The target is a BON domain-containing protein from Nitrospirillum amazonense.

Target sequence: MPRLPEVPLAFVVSAALRRHSLLSLQWLSVSGTGSEVTLRGRVDNWPLRTLAEHIAWAVPGVARVHNLVDVEP

Starting antibody Fv, numbered sequentially along each chain: VH: QVQLVQSGAEVKKPGASVKVSCKASGYTSTAYVMHWVRQAPGQGLEWMGYISLLSGSPEYNQKFKDRVTMTRDTSTSTVYMELSSLRSEDTAVYYCARYNFLDDESFYWGQGTLVTVSS VL: DVVMTQSPLSLPVTLGQPASISCRSSQSLLDRRGNNWLHWFQQRPGQSPRRLIYKASNRASGVPDRFSGSGSGTDFTLKISRVEAEDVGVYYCSQFLKLPLTFGGGTKVEIK

Every structure and binding outcome here is computed, and none has been measured.

## Round 1

Light-chain Phe96 goes to Arg and light-chain Leu99 to Glu. Both touch target Trp46, the first through a backbone hydrogen bond and the second by packing. The predicted consequence is weaker binding. No reliable pose emerges, so contacts cannot explain the loss, and both changes are dropped.

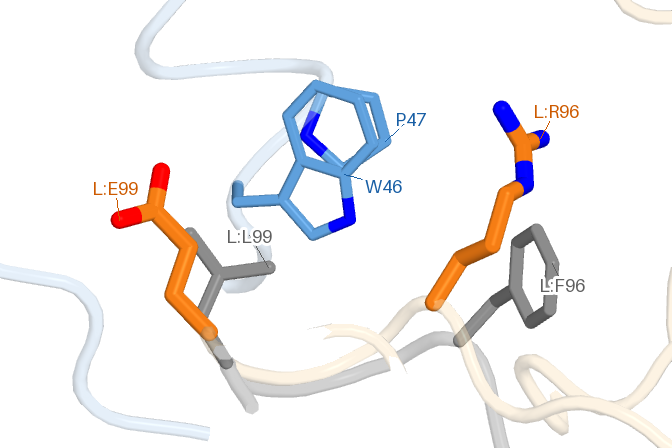
Light-chain Phe96 to Arg and Leu99 to Glu near target Trp46 and Pro47, with old side chains gray, new ones orange and target residues blue. Each close-up shows one of several predicted models, with close polar atoms joined by dashes; some don't hold up in repeat predictions, and the text doesn't count them.

## Round 2

Heavy-chain Ser55, hydrogen-bonded to target Glu53, goes to Asp. Heavy-chain Phe101, lying against target Pro47, Thr50, Leu51 and His54, goes to Ser. Modelled binding is far worse than that of the starting design, which stays. The pose is uncertain, and neither change can be singled out.

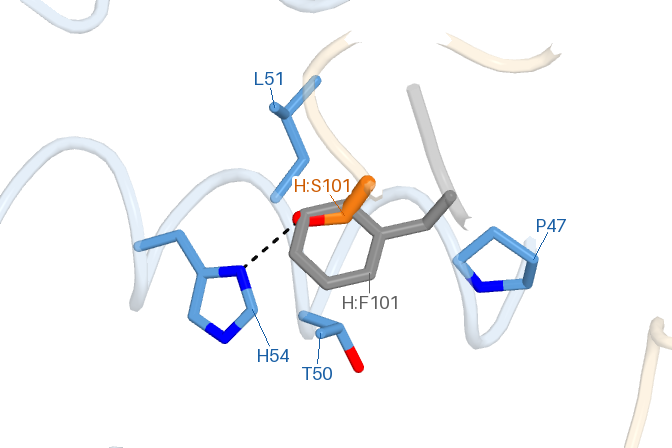
Heavy-chain Phe101 to Ser, with target Pro47, Thr50, Leu51 and His54.

## Round 3

Heavy-chain Phe101, on that same patch, goes to Met. Light-chain Arg32, which salt-bridges target Asp44 and hydrogen-bonds the target Leu25 backbone, goes to Tyr. One would expect this variant to bind more weakly, and it is set aside. Losing the salt bridge may matter, but there is no dependable pose to check.

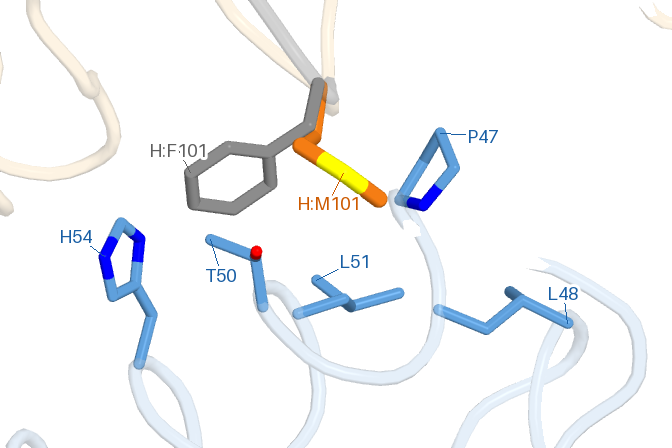
Heavy-chain Phe101 to Met, with target Pro47, Thr50, Leu51 and His54.

## Round 4

Light-chain Leu99 to Glu now comes alone, replacing a side chain packed against target Trp46. The computed outcome is essentially no change, so Leu stays. The glutamate packs against and hydrogen-bonds target Trp46 and salt-bridges target Arg49, but hydrogen bonds lost elsewhere may cancel the gain. Round 1's loss therefore probably involves light-chain Arg96 or the combination.

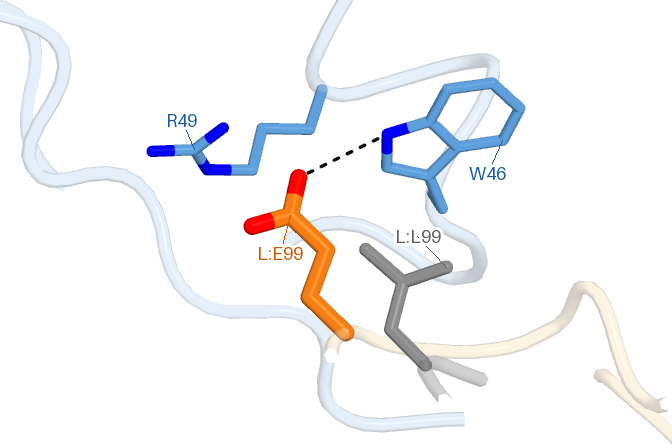
Light-chain Leu99 to Glu, with target Trp46 and Arg49.

## Round 5

Heavy-chain Leu54, resting on target His54 and Trp57, goes to Trp, while heavy-chain Ser57, grazing target Glu53, goes to Asn. Predicted binding stays about level, and neither is kept. The tryptophan covers the same residues, and the asparagine hydrogen-bonds target Glu53 and the Val65 backbone. These bonds may only repay the cost of displacing water.

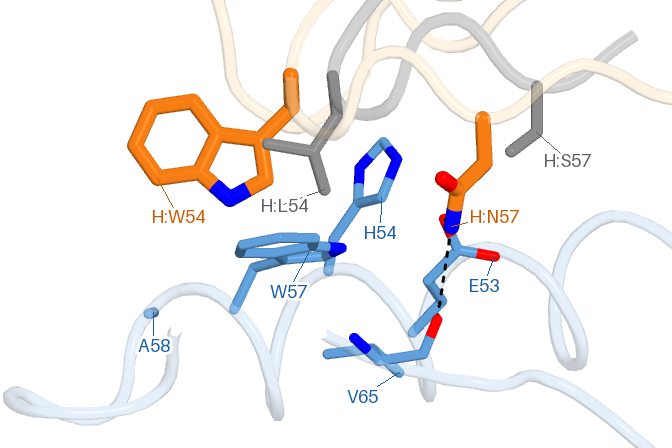
Heavy-chain Leu54 to Trp and Ser57 to Asn, with target Glu53, His54, Trp57 and Val65.

## Round 6

Light-chain Lys98, which leans on target Pro73, goes to Val. The modelled consequence is roughly preserved binding, and Lys stays. Valine makes the same contact, suggesting that it needs some aliphatic surface but no charge.

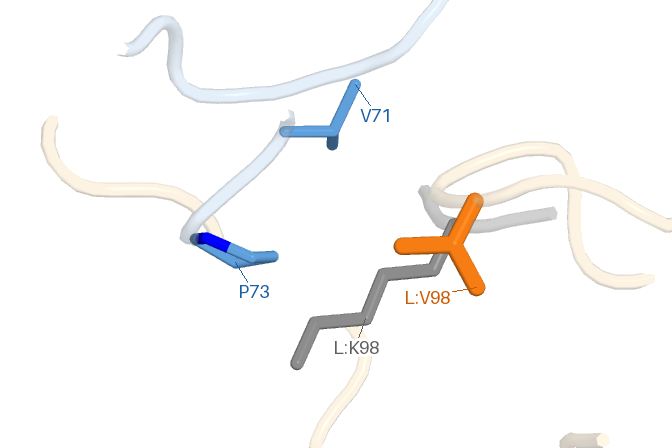
Light-chain Lys98 to Val, with target Val71 and Pro73.

## Round 7

Heavy-chain Tyr50 goes to Gln and light-chain Leu99 to Ala. Both old residues press against target Trp46, and the tyrosine also hydrogen-bonds target Thr50. Predicted binding is far better than that of the start, making this the best design so far.

The glutamine hydrogen-bonds both target Trp46 and Thr50, and the alanine still touches the indole. That ring gains contact with heavy-chain Glu59 and loses heavy-chain Val33 and His35. Smaller neighbours may let it settle better, though the credit belongs to the pair.

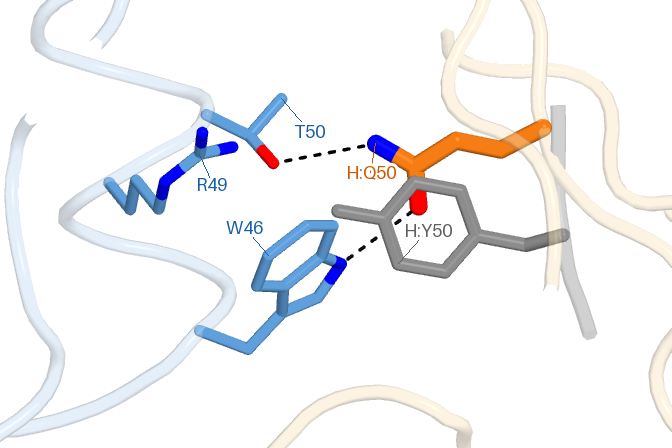
Heavy-chain Tyr50 to Gln, with target Trp46, Arg49 and Thr50.

## Round 8

Heavy-chain Ser55, now against target Trp57, goes to Leu. Light-chain Leu97, which contacts target Asn45 and Pro73 and shares a backbone hydrogen bond with target Trp46, goes to Asn. One would expect much weaker binding than with the best design so far, and both are dropped. The new leucine reaches target Glu53, His54 and Trp57, but the asparagine loses target Pro73, possibly the costlier effect.

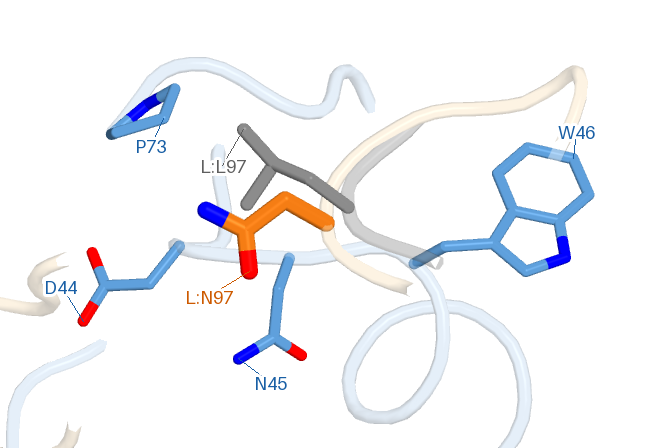
Light-chain Leu97 to Asn, with target Asn45, Trp46 and Pro73.

## Round 9

Light-chain Leu97 to Asn comes alone, again replacing the side chain on target Asn45 and Pro73. The predicted outcome is a large loss, so Leu stays. The backbone bond survives, but the target Pro73 contact goes, as does the bond from heavy-chain Gln50 to target Thr50. This change is damaging by itself, probably because a polar amide suits the proline ring poorly.

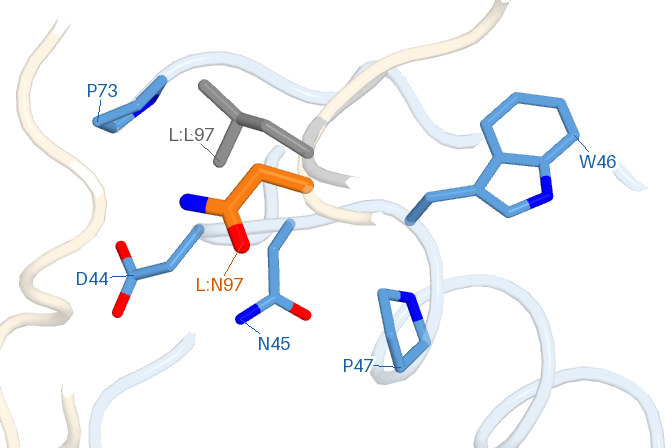
Light-chain Leu97 to Asn, with target Asn45, Trp46, Pro47 and Pro73.

## Round 10

Light-chain Leu97, backbone-bonded to target Trp46, goes to Pro, and light-chain Leu101, packed against that tryptophan, goes to Met. Computed binding goes down sharply, and neither is kept. The complex cannot be placed with confidence. Proline might distort the loop, but the methionine could also contribute.

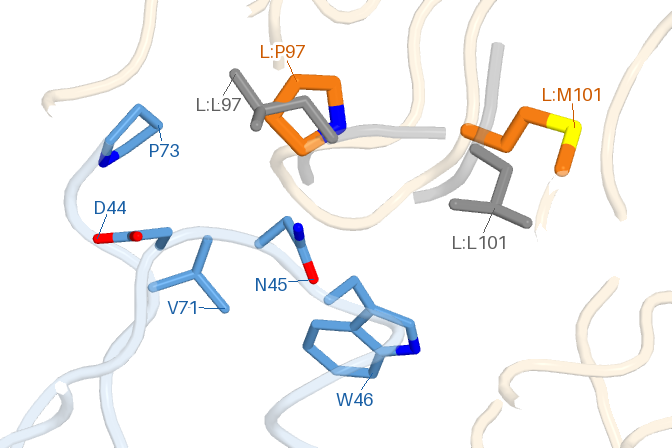
Light-chain Leu97 to Pro and Leu101 to Met, with target Asn45, Trp46 and Pro73.

## Round 11

Light-chain Leu97, still against target Asn45 and Pro73, goes to Arg. The predicted consequence is weakened binding, and Leu remains. Arginine hydrogen-bonds the backbones of target Asp44 and Glu72 but gives up target Pro73. Polar bonds apparently do not replace that nonpolar fit.

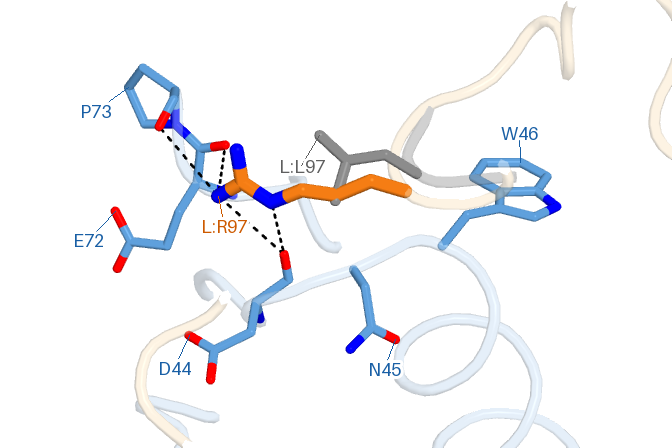
Light-chain Leu97 to Arg, with target Asp44, Glu72 and Pro73.

## Round 12

Heavy-chain Ser55, touching target Trp57, goes to Tyr. Modelled binding is better than that of the best design so far, and the change is carried forward. The ring spreads across target His54, Trp57 and Ala58, plausibly burying helix surface that serine cannot reach. Target His54 also exchanges its contact with heavy-chain Leu54 for one with heavy-chain Ser52.

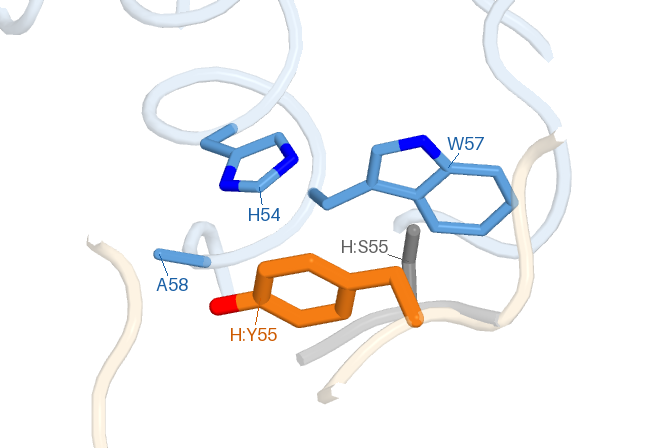
Heavy-chain Ser55 to Tyr, with target His54, Trp57 and Ala58.

## Round 13

Heavy-chain Ser52, against target His54, goes to Asp. So does heavy-chain Phe101, now on target Thr50, Leu51 and His54. One would expect this variant to bind more tightly, and it becomes the best design so far.

Heavy-chain Asp52 hydrogen-bonds target His54, and heavy-chain Asp101 touches target Pro47. Heavy-chain Tyr32 now covers target Leu51 and His54, perhaps standing in for the missing phenyl ring. Either the new bond or the repacking could account for the gain.

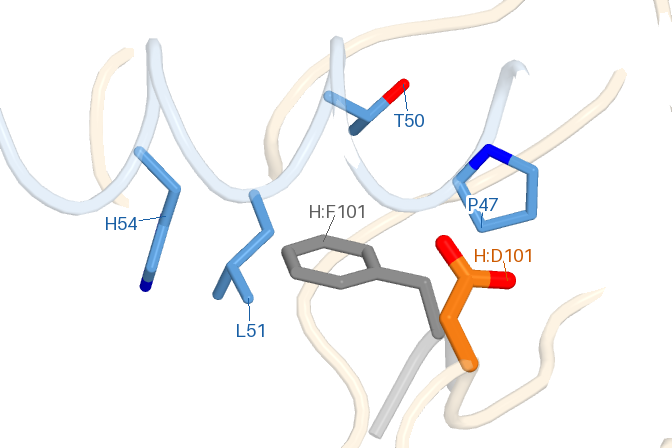
Heavy-chain Phe101 to Asp, with target Pro47, Thr50, Leu51 and His54.

## Round 14

Heavy-chain Val33, just brushing target Thr50, goes to Tyr, and light-chain Leu97, on target Asn45 and Pro73, goes to Ile. The computed outcome is a large loss, and both are discarded. Isoleucine keeps leucine's contacts, and the tyrosine packs against target Thr50 and bonds to its backbone, while heavy-chain Tyr32 loses target Leu51. The contacts do not readily explain so large a drop.

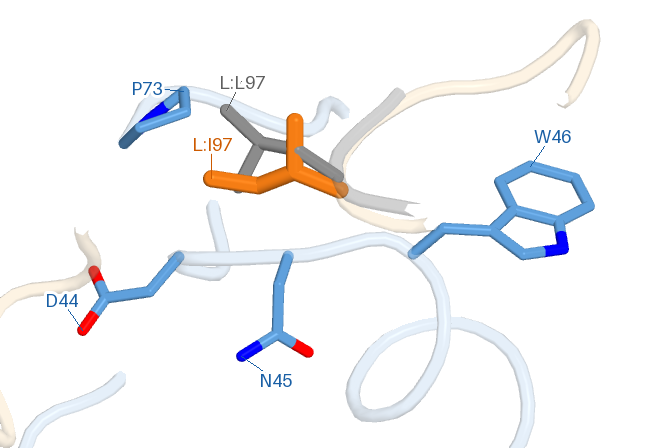
Light-chain Leu97 to Ile, with target Asn45, Trp46 and Pro73.

## Round 15

Heavy-chain Tyr55, spanning target His54, Trp57 and Ala58, goes to Lys. Predicted binding goes down, so Tyr stays. Lysine retains only target Trp57, supporting the idea that this patch rewards a broad ring.

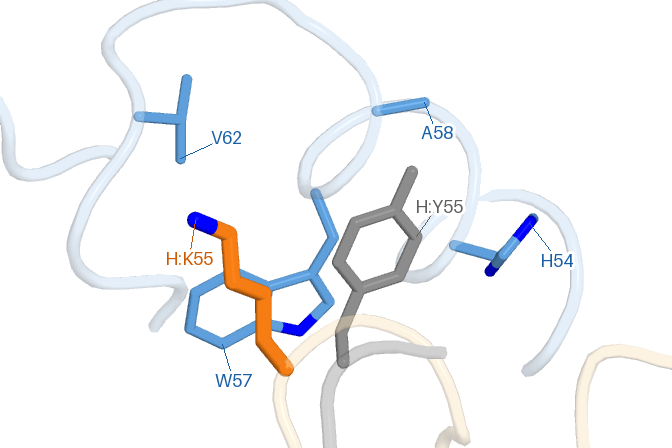
Heavy-chain Tyr55 to Lys, with target His54, Trp57 and Ala58.

## What the predictions favor

The best design overall comes from round 13 and is predicted to bind far better than the start. It carries heavy-chain Tyr50 to Gln, Ser52 to Asp, Ser55 to Tyr and Phe101 to Asp, plus light-chain Leu99 to Ala.

Its sequence: VH: QVQLVQSGAEVKKPGASVKVSCKASGYTSTAYVMHWVRQAPGQGLEWMGQIDLLYGSPEYNQKFKDRVTMTRDTSTSTVYMELSSLRSEDTAVYYCARYNDLDDESFYWGQGTLVTVSS VL: DVVMTQSPLSLPVTLGQPASISCRSSQSLLDRRGNNWLHWFQQRPGQSPRRLIYKASNRASGVPDRFSGSGSGTDFTLKISRVEAEDVGVYYCSQFLKAPLTFGGGTKVEIK

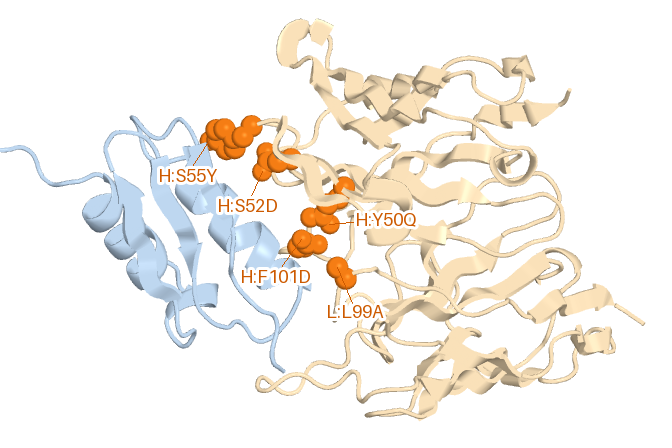
The whole final complex, with the target pale blue, the binder pale orange and side chains that differ from the start as orange spheres.

Around target Trp46, the predictions favor a hydrogen-bonding Gln at heavy-chain 50 paired with a small Ala at light-chain 99. They prefer Leu at light-chain 97, against target Asn45 and Pro73, and an aromatic Tyr at heavy-chain 55, across target His54, Trp57 and Ala58. Aspartates at heavy-chain 52 and 101 are favored together, with heavy-chain Tyr32 covering target Leu51. Salt bridges from heavy-chain Glu59 to target Arg49 and from light-chain Arg33 to target Asp44 also feature, though neither position is varied.

The predictions argue against Asn or Arg at light-chain 97 and Lys in place of heavy-chain Tyr55. Pro or Ile at light-chain 97, Arg at light-chain 96, and Ser or Met at heavy-chain 101 are suspect, but appear only alongside other changes. Extra hydrogen bonds alone do not reliably improve modelled binding, especially when they cost nonpolar packing.